Biochemist: The target is a Pollen Ole e 1 allergen and extensin family protein from Brassicaceae.

Target sequence: MLKPNVFLLYMFLIIASLYSISHSLSLLGFQINIRGIVRCSLTGDPNAPPVSGSVVNLVCANETTNLSGVLTDPTGAFNFTLKFSDTLLYDPSYCVVEANLPAGNCSLSPPNGTLTATVKLVNVFVTSALVTLNCITGPFVQN

Starting minibinder: QLIEIRVPDPLNQKTLVRTIAAILRLFSRLGLARPGTTIRVRLISEEDPRDSIDLRITFSEDEDGDPVYRIDIL

Here is the predicted structure of the unmutated complex.
């Protein structure tokens, strides 16, 4: 009988922790950082030149929201920082990032005027008061 | 040390965030979260054991001595 009480304790703690996830998340603040680079390509070419001055918007789930537009900097980079108290609507897996083209020195014009990129979680940083989700975008591609 | 945990859908980012929170609470309550230590966790899909994701959890402290966790998705 190899460690049945340790196994039962482990299973209990896993189950209890799963029920506690939503309560812990309710008691902590959430912050999402989303970073990426917009490039002058319709196909996500990582070697394409960056696009400065593109308006970038975050669009999430079935609850589309045009959160404050952010401009790409001279390196084509942008950063969203979002704070949530407790909502599943801001799960990064249900969000995309839209970048407007043409912009800056990029004359490409996608059919819908935007490129889109998915959001991937890279790491999580947890303190006693805040959970930070650090995300990057995938390549920006036409719709 | 590698800890393996079976979960319903480890590749879903929403489930992953919830699982990470549960793991951190568990390790904190068990006193396993000592500053300067690193624990590897493998989340294995209950539906398909070939689907898995590896986490590296690093424990540290902030300036006030409160615990800080960094979870890297490998």
């Amino acid at each position: 009988m190899l460690k049945p009480n340790v196994f039962l304790l482990y299973m209990f703690l896993i189950i209890a922790s799963l029920y506690s996830i939503s309560h812990s998340l309710s008691l902590l603040g959430f912050q999402i950082n989303i970073r990426g680079i917009v490039r002058c390509s319709l196909t996500g070419d990582p070697n394409a030149p960056p696009v400065s001055g593109s308006v970038v918007n975050l669009v999430c789930a079935n609850e589309t929201t045009n959160l404050s537009g952010v401009l790409t900097d001279p390196t084509g980079a942008f950063n969203f920082t979002l704070k949530f108290s407790d909502t599943l609507l801001y799960d990064p897996s249900y969000c995309v990032v839209e970048a407007n083209l043409p912009a800056g020195n990029c004359s490409l014009s996608p059919p819908n005027g935007t490129l889109t990129a998915t959001v991937k979680l890279v790491n999580v940083f947890v303190t006693s008061a805040l959970v930070t989700l650090n995300c990057i975008t995938g390549p920006f591609v036409q719709n | 040390q590698l800890i393996e945990i079976r979960v319903p859908d480890p590749l879903n980012q929403k489930t992953l965030v919830r699982t990470i929170a549960a793991i951190l609470r568990l390790f904190s309550r068990l006193g396993l979260a000592r500053p300067g230590t690193t624990i590897r966790v493998r989340l294995i899909s209950e539906e398909d054991p070939r689907d898995s994701i590896d986490l590296r959890i690093t424990f540290s402290e902030d300036e006030d001595g409160d615990p800080v966790y960094r979870i890297d998705i490998l």

Nothing here has been made or tested; all structures and binding effects are predictions.

Say I introduce D72G in the binder's fourth strand. What happens to binding?

Structural biologist: Predicted binding decreases. D72 only grazes target V122 and N123, yet with glycine no reliable pose emerges. Glycine's flexibility may unsettle this strand, which pairs with the target's backbone. We keep the starting design.

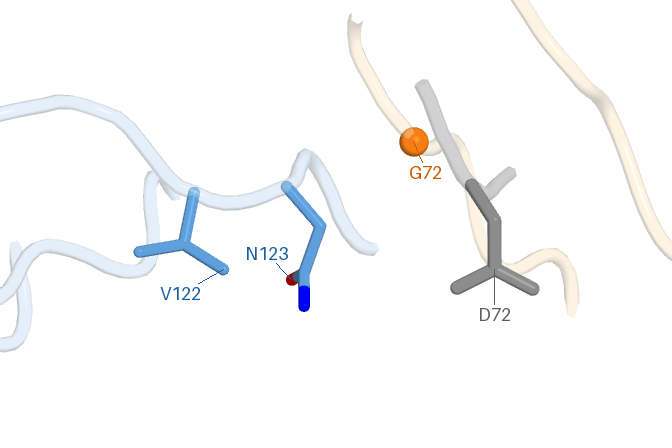
D72G beside target V122 and N123, with the old side chain gray, the new one orange and target residues blue. Only one of the repeated predictions is pictured each time, with dashes for its possible hydrogen bonds; a bond that most other predictions lack is treated as absent in the text.

Biochemist: Tell me whether Q13I, in the first helix, affects binding.

Structural biologist: It seems to: predicted binding improves greatly. Glutamine hydrogen-bonds to the backbone of target V119 and L121 and rests against K120. Isoleucine, in a shifted pose, packs against target D91, P92 and L133, while binder K14 and V17 lose contacts. This patch probably prefers a nonpolar side chain. The variant becomes the working design.

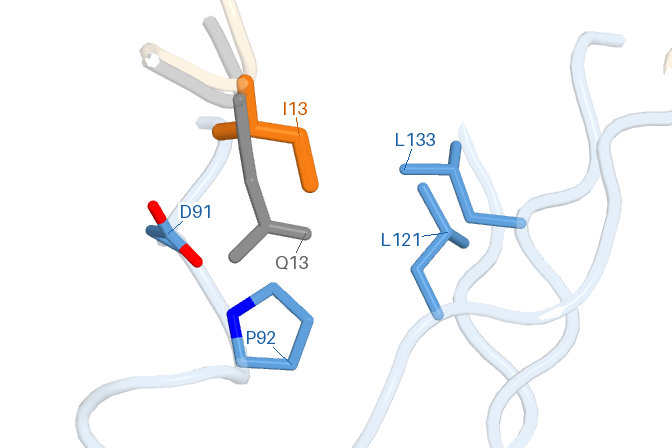
Q13I with target D91, P92, L121 and L133.

Biochemist: Is A21L in that helix, plus Y69S in the fourth strand, something I'd regret ordering?

Structural biologist: No, modelled binding improves. Alanine touches target L25; leucine reaches target V126 and V131, plausibly filling hydrophobic space. Serine loses tyrosine's packing against V126 but keeps the backbone hydrogen bond. As the pose shifts, binder V17 takes over target L133 from I13. Neither mutation can be credited alone, and both join the working design.

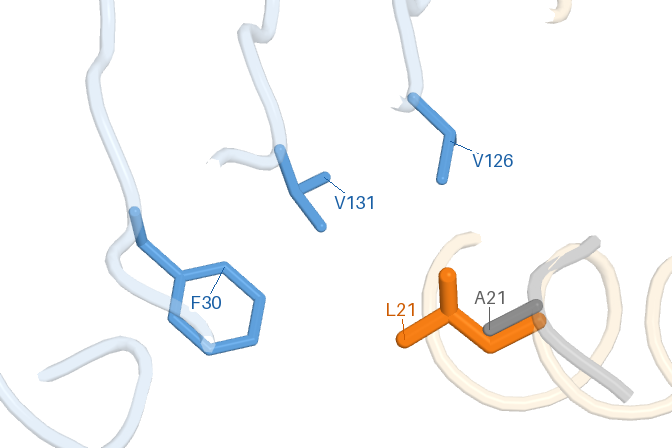
A21L with target F30, V126 and V131.

Biochemist: What are I13K and S28K, both in the first helix, likely to do to binding?

Structural biologist: Likely diminish it sharply. I13 now nestles against target P92 and L121, whereas lysine meets S93 in a shifted pose. Position 28 has no lasting contact either way. I suspect the charge at 13, though the pair doesn't isolate it. Neither is kept.

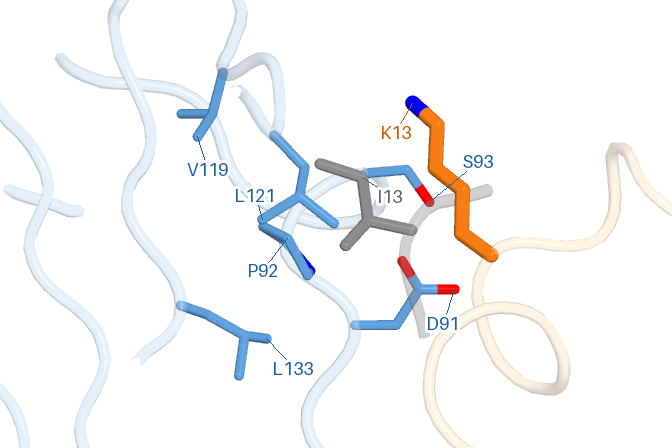
I13K with target D91, P92, S93 and L121.

Biochemist: Can I order N12T, in the loop before that helix, without worrying about losing binding?

Structural biologist: No, predicted binding drops steeply, so N12 stays. Asparagine just brushes target D91 and Y94; threonine makes no consistent contact, and the binder sits differently. Such faint contacts don't explain the loss, though asparagine might help shape the start of the helix.

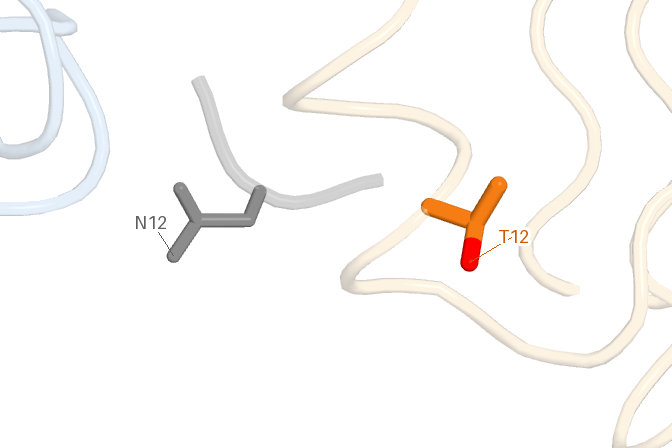
N12T, with no target residue near enough to draw.

Biochemist: Does I71V, in the fourth strand, reduce affinity?

Structural biologist: No, predicted affinity seems steady. The shorter valine loses side-chain packing against target V124 but retains their backbone hydrogen bond, which may matter more. With nothing gained, I71 stays.

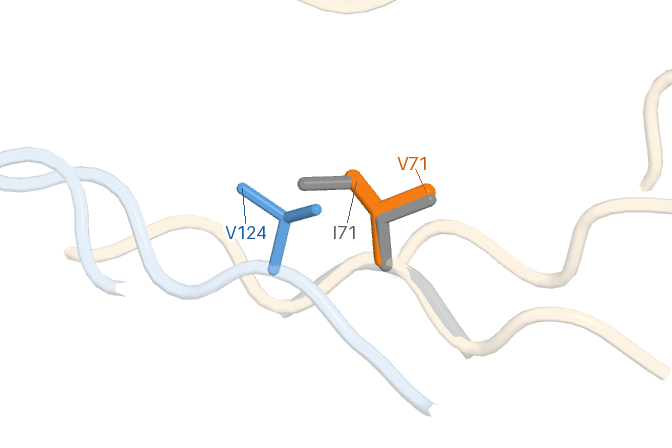
I71V with target V124.

Biochemist: Suppose I introduce L16I and R25P in the first helix. What happens?

Structural biologist: Predicted binding stays put. Isoleucine firms up leucine's faint contact with target L121, and binder I20 picks up target V124. Arginine lies against target I21 and L25, while proline only skims I21. Gains and losses may cancel, and neither mutation carries forward.

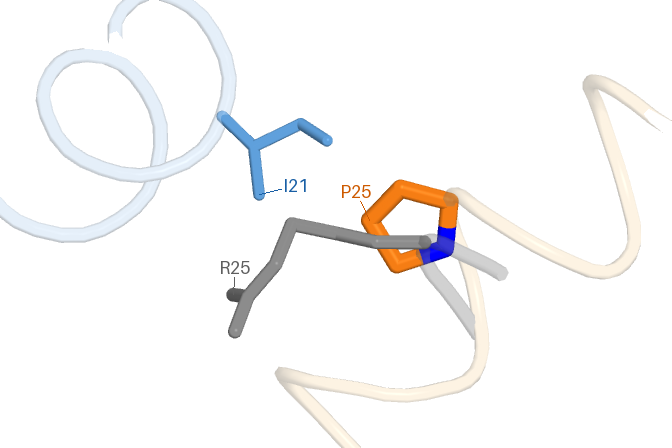
R25P with target I21.

Biochemist: Tell me whether S69Y with I73V, both in the fourth strand, affects binding.

Structural biologist: It doesn't appear to in the predictions. Tyrosine restores packing against target V126, valine preserves isoleucine's contacts with target L121 and V122, and the backbone bonds persist. Binder K14 also gains target L89. This hints that the earlier gain owes more to L21 than to S69. The working design stands.

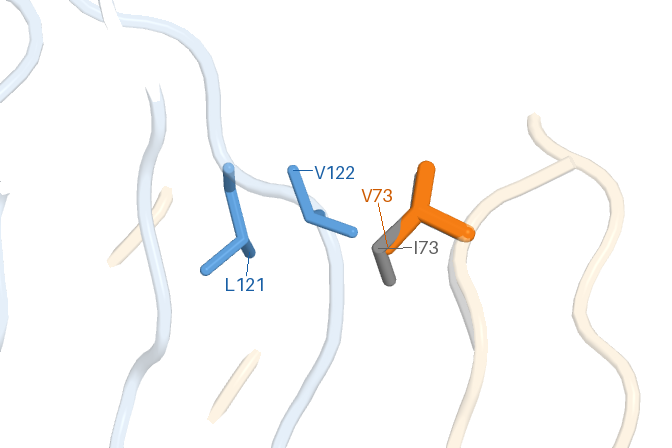
I73V with target L121 and V122.

Biochemist: Would I regret ordering I13L in the helix with R70E in the strand?

Structural biologist: Not really; computed binding is about unchanged. The pose shifts, and leucine trades target P92 and L121 for L89, D91 and L133, staying in largely nonpolar company. Glutamate lies against target F125 as arginine does, and both it and binder D72 hydrogen-bond to target N123. Binder V17 and R25 lose contacts, perhaps offsetting that. We keep neither.

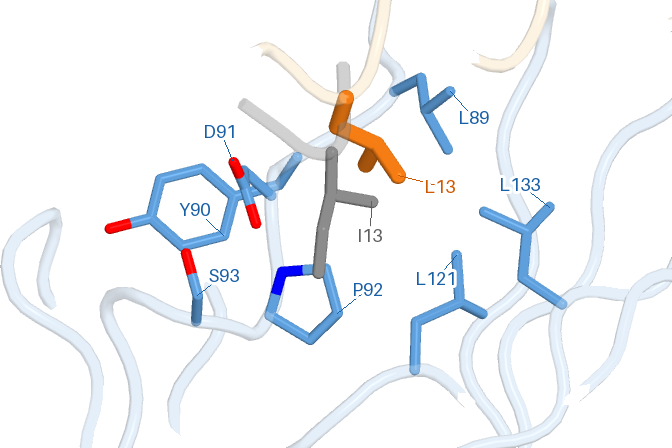
I13L with target L89, D91, P92, L121 and L133.

Biochemist: What are I13R and R70Y likely to do?

Structural biologist: Likely diminish binding. Arginine at 13 keeps target L121 but exchanges P92 for D91, while tyrosine still packs against target F125. The strand gains hydrogen bonds to target N123, but binder L21 loses target V126. Both variants with a positive charge at 13 fare worse, suggesting a poor fit despite the nearby aspartate, though each has a second mutation. This pair is dropped.

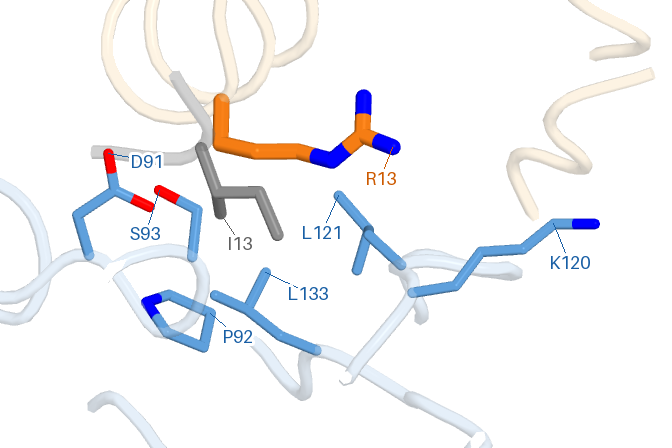
I13R with target D91, P92, L121 and L133.

Biochemist: Can I order I73V alone without losing binding?

Structural biologist: Yes, binding is expected to hold steady. Like isoleucine, valine packs against target L121 and V122 and bonds to V122's backbone, so the extra carbon seems dispensable. I73 stays.

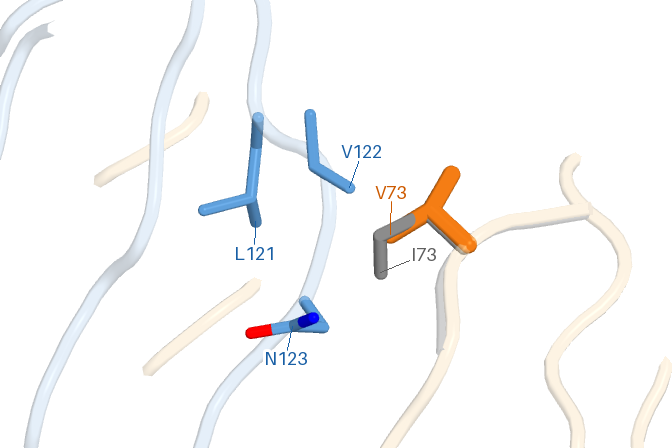
I73V with target L121, V122 and N123.

Biochemist: Does I73L reduce affinity?

Structural biologist: No, modelled affinity seems steady. Leucine makes the same contacts with target L121 and V122, although binder V17 loses target L133. The position apparently tolerates different branching. The working design is unchanged.

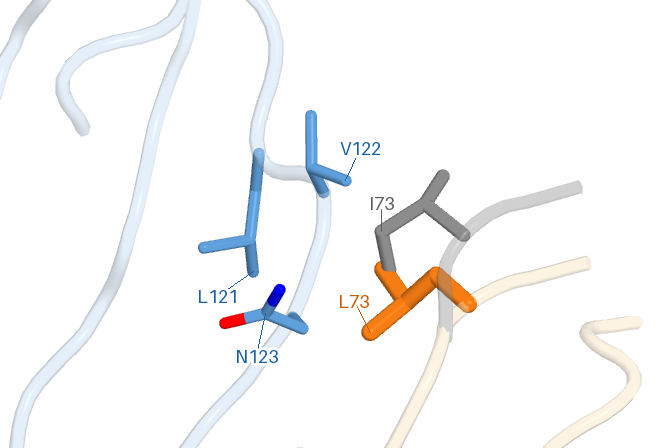
I73L with target L121, V122 and N123.

Biochemist: And if I introduce I71L?

Structural biologist: Predicted binding stays put. The pose shifts, but leucine retains both the packing and the backbone bond with target V124. Similar aliphatic side chains look interchangeable here, so we keep I71.

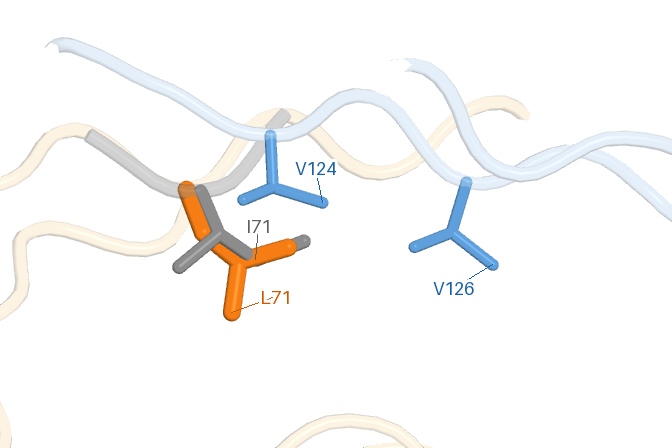
I71L with target V124 and V126.

Biochemist: Tell me whether S28Q together with I73L affects binding.

Structural biologist: It doesn't appear to, going by the predictions. Neither serine nor glutamine at 28 settles against the target, and leucine again maintains the contacts with target L121 and V122. Neither is adopted.

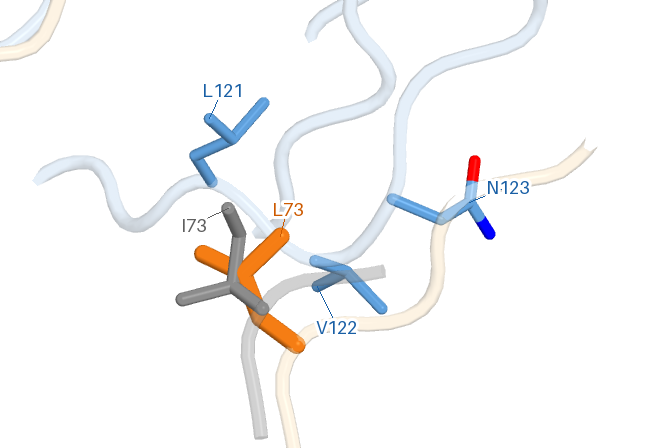
I73L with target L121, V122 and N123.

Biochemist: Are K14T and R25W, in the first helix, something I'd regret ordering?

Structural biologist: Not really; predicted binding is much the same. K14 packs against target L88 and hydrogen-bonds to its backbone, whereas threonine only grazes target L89 and D91. Tryptophan gives up arginine's contacts with target I21 and L25. Those interactions may contribute little, but we keep the working design.

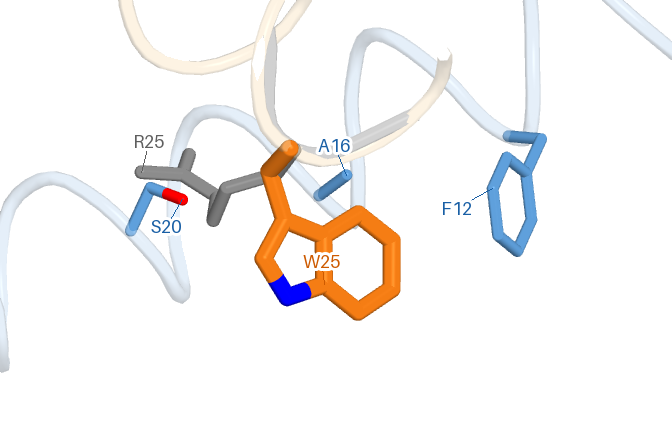
R25W with target F12, A16 and S20.

Biochemist: What is N12T with V68R, in the fourth strand, likely to do to binding?

Structural biologist: Likely diminish it severely. Arginine packs against target F125 and T127, which valine only brushes, while threonine again loses asparagine's light contacts. The pose shifts toward target L9, Y10 and L13, and binder I13, V17 and L21 lose target L121, L133 and V126, respectively. N12T alone gives a similar drop, so it is the likely cause. Both are discarded.

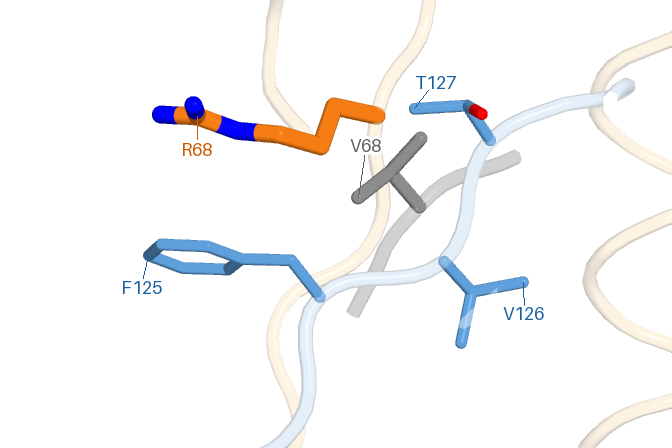
V68R with target F125, V126 and T127.

Biochemist: Does L21M, in the first helix, reduce affinity?

Structural biologist: No, predicted affinity seems steady. Methionine keeps target V126 and swaps V131 for target I21. Another sizeable hydrophobic side chain seems to serve equally well, and leucine stays.

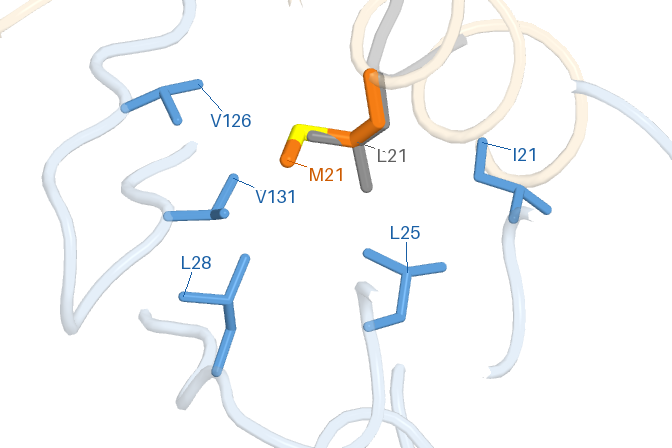
L21M with target I21, L25, V126 and V131.

Biochemist: Which design is best overall?

Structural biologist: The one carrying Q13I, A21L and Y69S. It has a confidently modelled interface and is predicted to bind far better than the starting design.

Final sequence: QLIEIRVPDPLNIKTLVRTILAILRLFSRLGLARPGTTIRVRLISEEDPRDSIDLRITFSEDEDGDPVSRIDIL

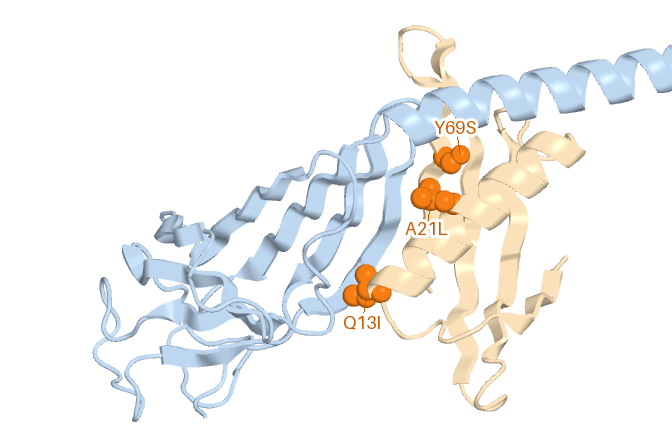
The final complex, with the target pale blue, the binder pale orange and side chains that differ from the start as orange spheres.

Biochemist: So what does this target want from a binder?

Structural biologist: The predictions favor a strand paired with the target's edge, backed by a hydrophobic helix face. Binder positions 69, 71 and 73 make backbone hydrogen bonds to target V126, V124 and V122. Isoleucine, leucine or valine suits 71 and 73, serine or tyrosine serves at 69, and R70 rests against target F125.

On the helix, they favor isoleucine or perhaps leucine at 13, near target P92 and L121, and leucine or methionine at 21, against target V126. Binder V17 and L24 complete that nonpolar face, while 14 and 25 look tolerant.

They argue against glycine at 72, threonine replacing N12 and, less certainly, lysine or arginine at 13. Even residues that hardly touch the target can matter to predicted binding.